# Tuning an antibody Fv against the DisA DAC domain

The starting design is an antibody Fv whose heavy chain (HC) and light chain (LC) sit across a helix and the neighbouring strands and loops of its target, the DAC domain of the DNA integrity scanning protein DisA from Clostridium botulinum. All structures and binding effects here are computed, not measured, and could be mistaken.

Target: DKELMNILKIMAPGTPLREGLENILRAKTGGLLILGDSDQILKLVDGGFKINSEYSPSYVYELAKMDGSIVLSSDLKKILCANAQLIPDSSIPTFETGTRHRTADRVAKQTGAIVIAISQRRNIITVYKGGIKYVLRDS

Starting design: VH: QVQLVQSGAEVKKPGASVKVSCKASGYTFTRYLMHWVRQAPGQGLEWMGYIYPGNGNTKYNEKFRGKATMTSDTSASTAYMELSSLRSDDTAVYYCARTSGGIIAIAYWGQGTTVTVSS VL: DIVMTQSPSTLSASVGDRVTITCKASQDINNNLAWYQQKPGKAPKLLISDASTLQSGVPSRFSGSGSGTEFTLTISSLQPDDFATYFCQQYNLLLSTFGQGTKLEIK

A model of the two together, with the target as the first chain:
């Protein structure tokens, strides 16, 4: 329930994070976002563009067009990098079928971080945390 | 070491088109944005836009939308910028340029390509 | 579009002088600002990124400061090699604009 409450709080309509995710949905580019900057998370990050700039819904919208993932700081105030590949342990089981969603599920299980996958094809936002999965369909 | 080598100077008549090339070496071409910047004679620098060679995504300064077309050939590690319907005020030096890391400040510049449009 | 306004447009100074060039942004750009030096017939050279980060190989007499909407480039003691045109550039939100430039001339 504490994990659920935290997820509901940061995903609430009107929050800057929720606005950014909605922008990415409207752009129909898809997206992959990881929330947190612990050493465990950062060691899974390969390549990408170093951003280190203030978070904004408009900026994350533009960065999602670059493929790969967007890494946000733990306090959700900064975009740390974009266009990064997340390289989780491939032995971690997942029932997801698409590459983006399989990566998101594995990273969330491996690190305990909140990982958000946005499907342009299905027009949905899926949130992963430590084996918990939430599907958001609209605002 | 990072190098950006551009095609040579061009002289064109109004109404023609021109395609400037920018051959990149010394880094993984598909992992960085390539920007285009122009400088008219006696004028300042003007950002035209970028291409991401990794997937072909482009972003244009609205002033140049419809005038400039940016493309890339990943097998040749070469970026291209085509200008259409040239006018005399398109006379400028055109630079390709790469950021130092990611999409922030521009650290690596090509030598520039002078395009002259005159009747 | 974010407008970058540099001042002064032209600055005359002598070797050894301390000079300051200012850029103002039409809206808050945080620290997403770079400074460039350009000599005639040459491509620009990056001096400072992120408002204040000095680039490798750039002399320490160059420094940058500011955030939000107002930024300065300072050269603490001019050398003969510093006479050039200087540009600021904002790169907030993946959109970029340059200031109009400041020509630094020998007095």
């Amino acid at each position: 329930d504490k994990e659920l409450m935290n997820i509901l709080k940061i995903m609430a309509p009107g929050t800057p994070l929720r606005e950014g995710l909605e922008n990415i949905l409207r752009a129909k580019t898809g997206g992959l976002l990881i929330l947190g900057d612990s050493d465990q998370i950062l060691k899974l990050v390969d390549g990408g563009f170093k951003i280190n700039s203030e978070y904004s819904p408009s900026y994350v919208y533009e960065l999602a067009k670059m493929d790969g993932s967007i890494v946000l700081s733990s306090d959700l105030k900064k975009i740390l990098c974009a266009n990064a590949q997340l390289i989780p342990d491939s032995s971690i089981p997942t029932f997801e079928t698409g590459t983006r969603h399989r990566t998101a599920d594995r990273v969330a299980k491996q690190t305990g971080a909140i990982v958000i996958a946005i499907s342009q094809r299905r027009n949905i936002i899926t949130v992963y945390k430590g084996g918990i999965k939430y599907v958001l369909r609209d605002s | 070491q990072v190098q950006l080598v551009q095609s040579g100077a061009e002289v064109k008549k109004p109404g023609a088109s021109v395609k400037v090339s920018c051959k990149a070496s010394g880094y993984t071409f598909t992992r960085y944005l390539m920007h285009w910047v122009r400088q008219a004679p006696g004028q300042g620098l003007e950002w035209m836009g970028y291409i991401y060679p990794g997937n072909g995504n482009t972003k244009y300064n609205e002033k140049f939308r419809g005038k400039a077309t940016m493309t890339s050939d990943t097998s040749a590690s070469t970026a291209y910028m085509e200008l259409s319907s040239l006018r005399s005020d398109d006379t400028a030096v055109y630079y390709c340029a790469r950021t130092s890391g990611g999409i922030i400040a521009i650290a690596y510049w090509g030598q520039g390509t002078t395009v002259t449009v005159s009747s | 579009d974010i407008v970058m306004t540099q001042s002064p447009s032209t600055l005359s100074a002598s070797v050894g002088d301390r000079v300051t060039i200012t850029c103002k942004a039409s809206q808050d750009i945080n620290n997403n600002l770079a400074w460039y030096q350009q000599k005639p017939g040459k491509a620009p050279k990056l001096l400072i990124s992120d408002a204040s980060t000095l680039q490798s190989g750039v002399p320490s007499r160059f420094s940058g400061s500011g955030s939000g909407t107002e930024f300065t480039l300072t050269i603490s003691s001019l050398q003969p090699d510093d006479f050039a045109t200087y540009f600021c550039q904002q790169y907030n939100l993946l959109l970029s604009t340059f200031g109009q430039g400041t020509k630094l001339e020998i007095k």

Numbering is sequential along each chain. Binder residues carry HC or LC, and unprefixed residues belong to the target.

HC Leu33, HC Tyr50, HC Tyr52 and HC Ile103 cover a hydrophobic patch formed by Phe49, Ile51 and Met66. Beside it, HC Asn55 hydrogen-bonds to Asp67 and HC Lys59 pairs with Glu62. LC Leu93 and LC Leu94 lean on the helix at Tyr59, while LC Asn32 hydrogen-bonds to Ser53.

## Around the Phe49 loop

The first candidate combines HC Y52F/I103V with LC N32H/L93G. The original residues touch Phe49, Ile51, Tyr59 and Met66 and hydrogen-bond to Asn83 and Ser53. This variant is predicted to bind far less strongly than the start. No reliable pose emerges; trimming several contacts at once may be too costly.

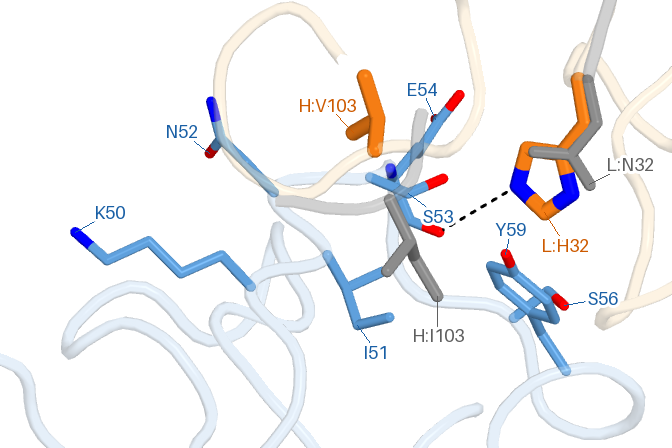
HC I103V and LC N32H near target Lys50, Ile51 and Ser53, with the old binder overlaid on the new pose, old side chains gray, new ones orange and target residues blue. Only one of the repeated predictions is pictured each time, with dashes for its possible hydrogen bonds; the text follows the consensus of the predictions, so the two can differ.

Next is HC N57E/G102R. HC Asn57 only grazes Lys65 and Met66, as HC Gly102 does Phe49 and Lys50. With this pair, modelled binding appears enhanced, and it becomes the current lead. The glutamate rests against Lys65 and Met66. The arginine lies along Gly47 and Gly48, hydrogen-bonds to the Gly47 backbone and pairs its own backbone with that of Lys50. CDR-L1 also gains hydrogen bonds to Ile51 and Asn52. Both longer side chains plausibly close gaps, though their contributions cannot be separated.

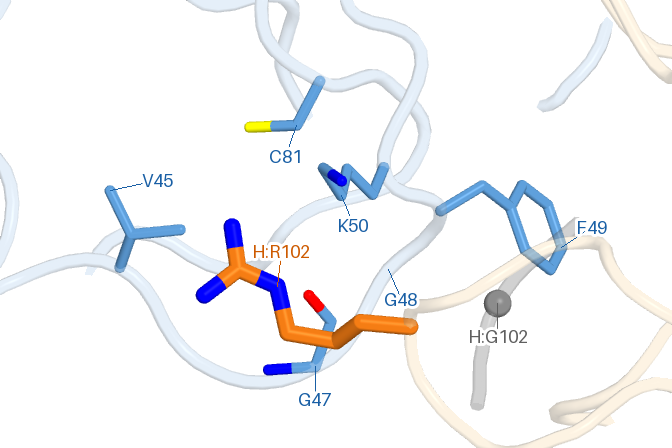
HC G102R beside target Gly47, Gly48, Phe49 and Lys50, with the old binder overlaid.

HC G101A with LC N31D changes a glycine without steady contacts and an asparagine bonded to Asn52. The change seems to do little to predicted binding, and is not kept. LC Asp31 retains the hydrogen bond and adds a salt bridge to Lys50, whose benefit may be offset by the cost of desolvating the charges.

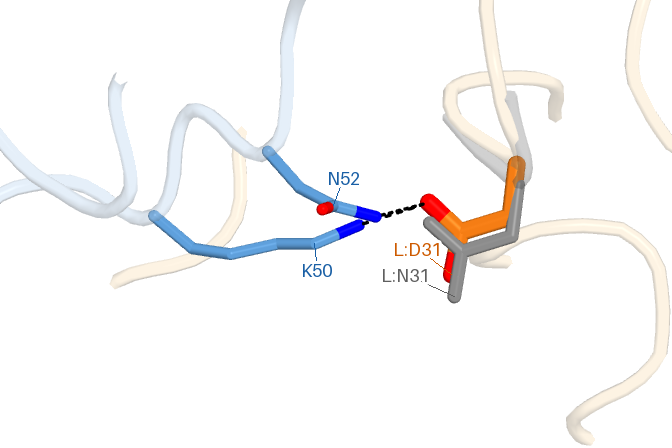
LC N31D with target Lys50 and Asn52.

HC Y52D/R102E replaces the tyrosine touching Phe49, Met66 and Asn83, and the arginine along Gly47 and Gly48. Predicted affinity for the target: much worsened. There is no dependable pose, but a carboxylate would likely suit that hydrophobic patch poorly, and the charge reversal may add to the damage.

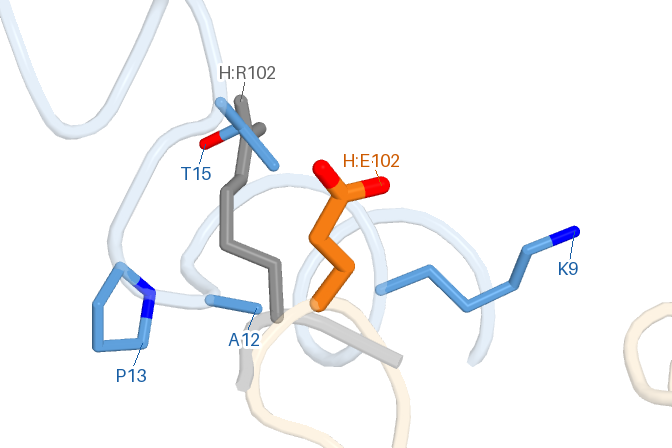
HC R102E with target Lys9, Ala12, Pro13 and Thr15, the old binder laid onto the new pose.

## The helix face and the adjoining loop

HC E57D with LC L93Y/L94W alters the glutamate on Lys65 and Met66, LC Leu93 on Ser53 and Tyr59, and LC Leu94, now on Phe49, Ile51 and Leu63. The variant is expected to bind much less strongly. The new rings reach Glu54 and Glu62, but the aspartate misses Met66, HC Tyr52 leaves Phe49 and HC Asn55 loses Asp67. The added bulk may be levering the HC out of place.

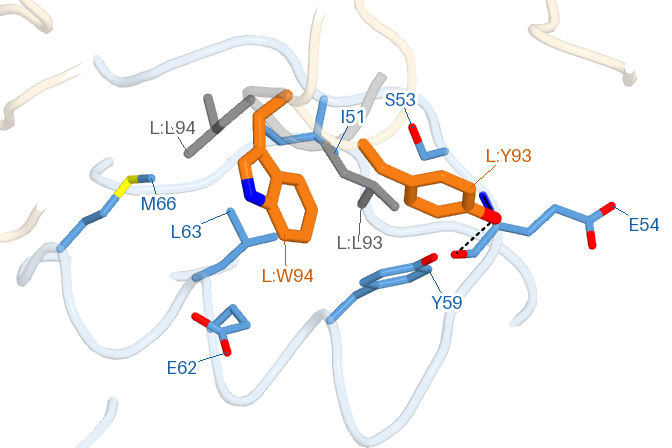
LC L93Y/L94W among target Ile51, Glu54, Tyr59, Glu62 and Leu63.

HC Y52V/G101N/R102E changes the tyrosine on Phe49 and Met66, the noncontacting glycine and the arginine on Gly47. In its presence, computed binding appears sharply diminished, with no trustworthy pose. Both candidates carrying HC Glu102 also alter HC Tyr52, so the glutamate is only a suspect.

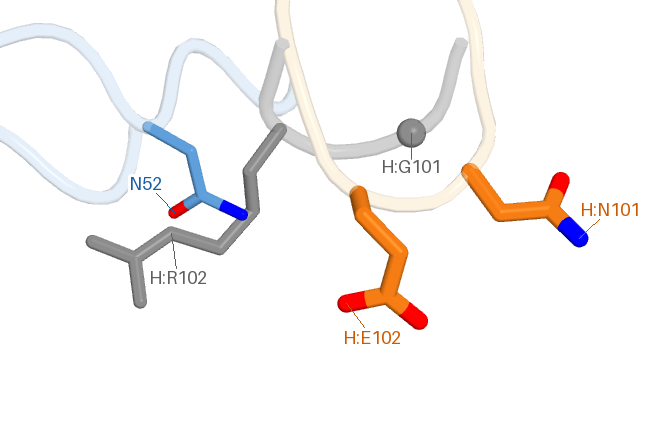
HC G101N/R102E near target Asn52, with the old binder overlaid.

HC Y50F/N55I/K59A/R102Y involves, respectively, a Met66 contact, hydrogen bonds to Lys65 and Asp67, the Glu62 salt bridge and the Gly47 contact. The change seems to leave predicted binding about level, so the current lead stays. HC Phe50 keeps Met66, HC Ile55 meets Met66 and Asp67, and HC Ala59 makes no steady contact. HC Tyr102 spreads over Gly48, Phe49, Lys50 and Cys81, preserving the backbone bond to Lys50. New packing may compensate for the lost polar contacts.

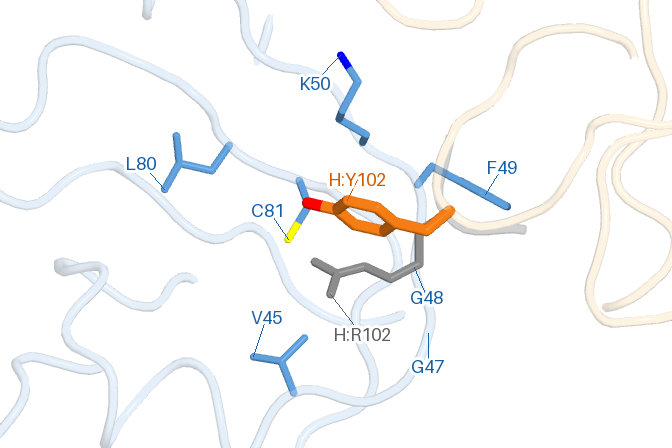
HC R102Y against target Gly48, Phe49, Lys50 and Cys81.

HC I103Y with LC L94D replaces an isoleucine that now just brushes Lys50 and the leucine on Phe49, Ile51 and Leu63. Expected affinity: greatly reduced. No convincing pose is found, and burying a charge among those three hydrophobic residues is a likely cause.

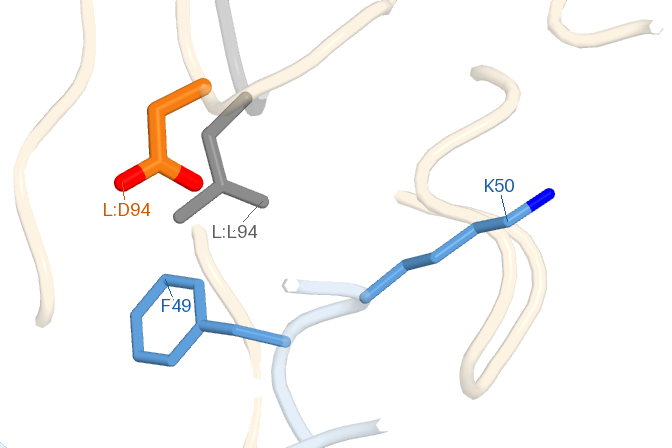
LC L94D near target Phe49 and Lys50, with the old binder overlaid.

## The CDR-H2 and light-chain flanks

HC N55W with LC N32Q swaps two hydrogen-bonding asparagines. The first holds Asp67 and the Lys65 backbone, the second Ser53 and the backbone of Ile51 and Asn52. This variant is predicted to bind far more weakly, and its pose is uncertain. Since isoleucine is tolerated at HC position 55, tryptophan's bulk or glutamine's extra length is a likelier cause than the lost bond to Asp67.

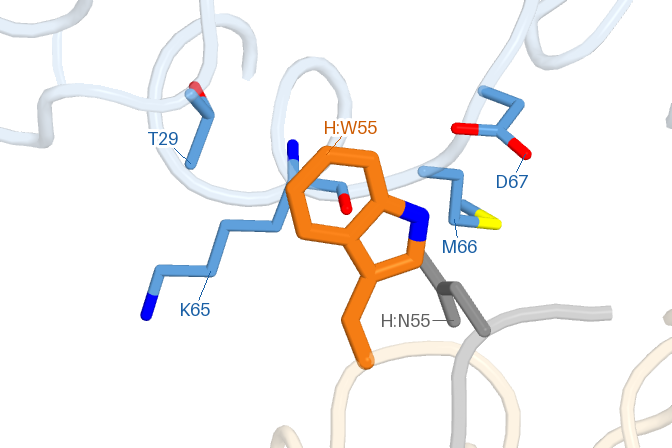
HC N55W beside target Thr29, Lys65, Met66 and Asp67.

HC Y52L/G101A with LC N92Y revisits the tyrosine on Phe49, Met66 and Asn83 and the noncontacting glycine, plus an asparagine bonded to Ser53. With these mutations, modelled binding appears slightly enhanced, and all three are carried forward. HC Leu52 keeps only Met66, HC Ala101 skims Gly48 and Phe49, and LC Tyr92 rests on Ser53. HC position 52 evidently needs no ring in this setting, and the new LC packing may supply the gain.

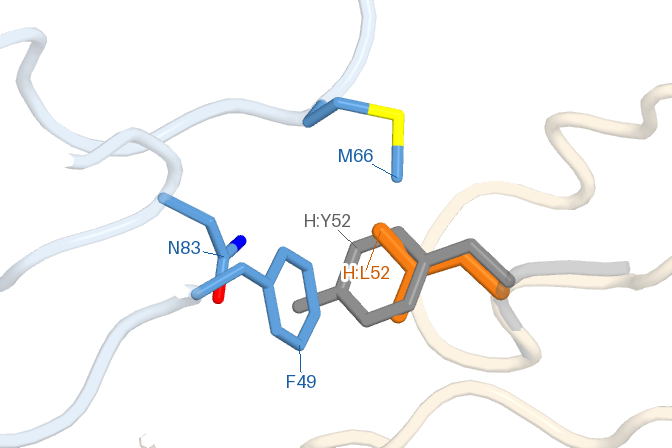
HC Y52L with target Phe49, Met66 and Asn83.

In HC I106F with LC N31D/S52N/T53K, only LC Asn31 starts with a steady contact, its bond to Asn52. The change seems to help predicted binding slightly, making this the current lead. LC Asp31 again bridges to Lys50, and LC Asn32 gains a hydrogen bond to that lysine. The other three new residues make no lasting contact. Because LC N31D also appears in a neutral candidate, the contacts do not fully explain the gain.

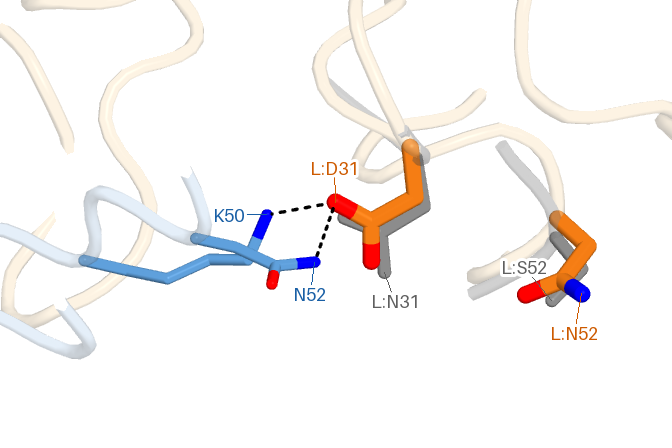
LC N31D/S52N with target Lys50 and Asn52.

HC E57K/I103V with LC Y91S changes the glutamate on Lys65 and Met66 and two residues currently off the target. Predicted affinity: probably worsened. HC Lys57 touches only Lys65, HC Asn55 loses its bond to the Lys65 backbone, and HC Lys59 parts from Glu62. Repulsion from Lys65 may be unsettling the loop.

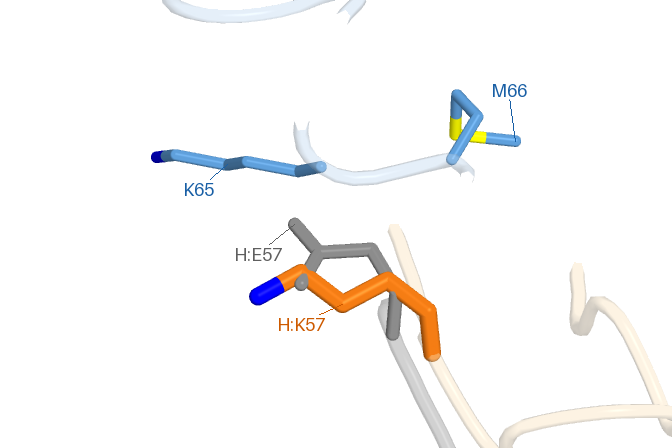
HC E57K beside target Lys65 and Met66.

HC Y50M/E57Q with LC Y92T alters two residues on Met66, one also touching Lys65, and a tyrosine that now both covers Ser53 and bonds to the Glu54 backbone. The variant is computed to bind far less strongly. Without a credible pose, lost packing on both flanks is only a guess.

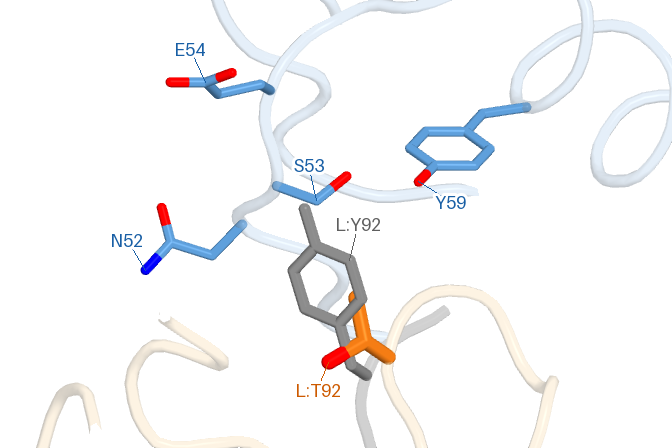
LC Y92T near target Asn52, Ser53, Glu54 and Tyr59.

HC M34I/E57K/R102W replaces a noncontacting methionine, the glutamate on Lys65 and Met66, and the arginine on Gly47 and Lys50. In its presence, predicted binding appears diminished. HC Trp102 reaches Val45 and Cys81 but lacks the backbone bond to Lys50. HC Lys57 hardly meets Lys65, and the Glu62 salt bridge goes again. Either the lost backbone pairing or charge repulsion could be responsible.

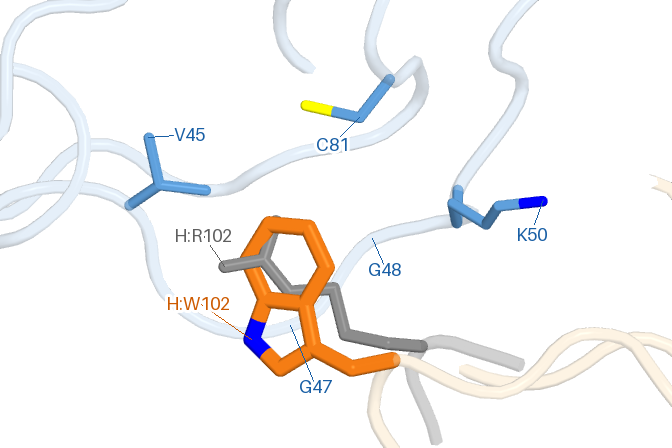
HC R102W among target Val45, Gly47, Lys50 and Cys81.

LC N30S/L93G changes an asparagine bonded to the Asn52 backbone and the leucine on Ser53 and Tyr59. The change seems to hurt modelled binding badly, leaving no reliable pose. Glycine removes packing and could loosen the loop, which fits both candidates containing it, though neither isolates it.

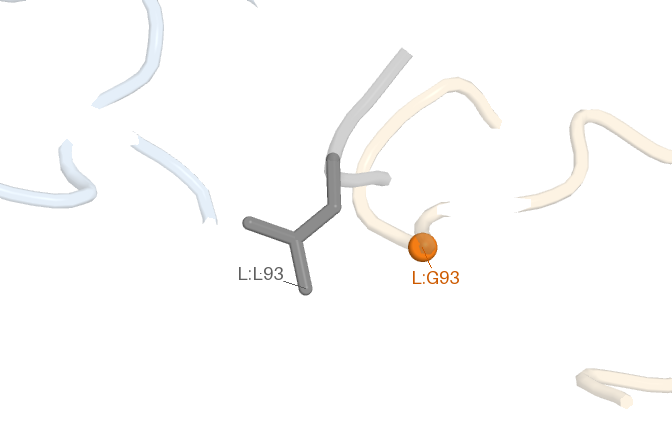
LC L93G with the old binder overlaid and no target residue close enough to draw.

## What this surface asks of a binder

The best design carries HC Y52L/N57E/G101A/G102R/I106F and LC N31D/S52N/T53K/N92Y. It has a confidently modelled interface and is predicted to bind far better than the start.

Final design: VH: QVQLVQSGAEVKKPGASVKVSCKASGYTFTRYLMHWVRQAPGQGLEWMGYILPGNGETKYNEKFRGKATMTSDTSASTAYMELSSLRSDDTAVYYCARTSARIIAFAYWGQGTTVTVSS VL: DIVMTQSPSTLSASVGDRVTITCKASQDINDNLAWYQQKPGKAPKLLISDANKLQSGVPSRFSGSGSGTEFTLTISSLQPDDFATYFCQQYYLLLSTFGQGTKLEIK

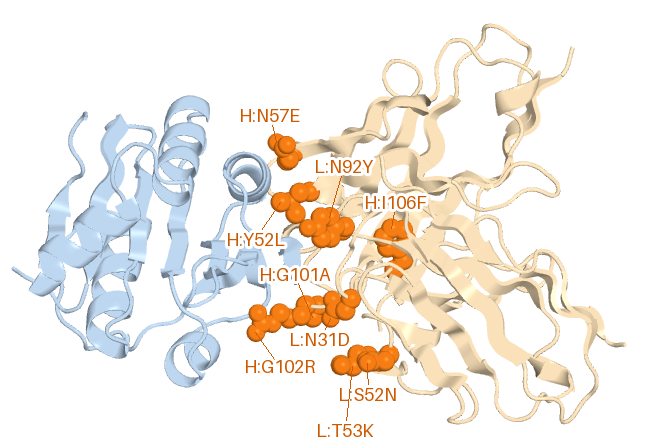
The final complex, with the target pale blue, the binder pale orange and side chains that differ from the start as orange spheres.

The predictions favor a hydrophobic centre of moderately sized side chains: HC Leu33 and HC Ile104 on Phe49, an aromatic at HC 50 and leucine at HC 52 on Met66, LC Leu93 on Tyr59, and LC Leu94 among Phe49, Ile51, Leu63 and Met66.

Around that centre, they favor a residue at HC 102 that lies along the Gly47–Lys50 loop while keeping the backbone bond to Lys50, as arginine and tyrosine do. Glutamate at HC 57 suits Lys65, LC Asp31 and LC Asp50 complement Lys50, and LC Asn30, LC Asn32 and LC Tyr92 hydrogen-bond to the target backbone between Ile51 and Glu54. The polar contacts of HC Asn55 and HC Lys59 look replaceable.

Since mutations always come in groups here, the warnings are inferences. The predictions disfavor acids at HC 52, HC 102 or LC 94, lysine facing Lys65, glycine at LC 93, replacing LC Asn32, and tryptophan at HC 55, HC 102 or LC 94.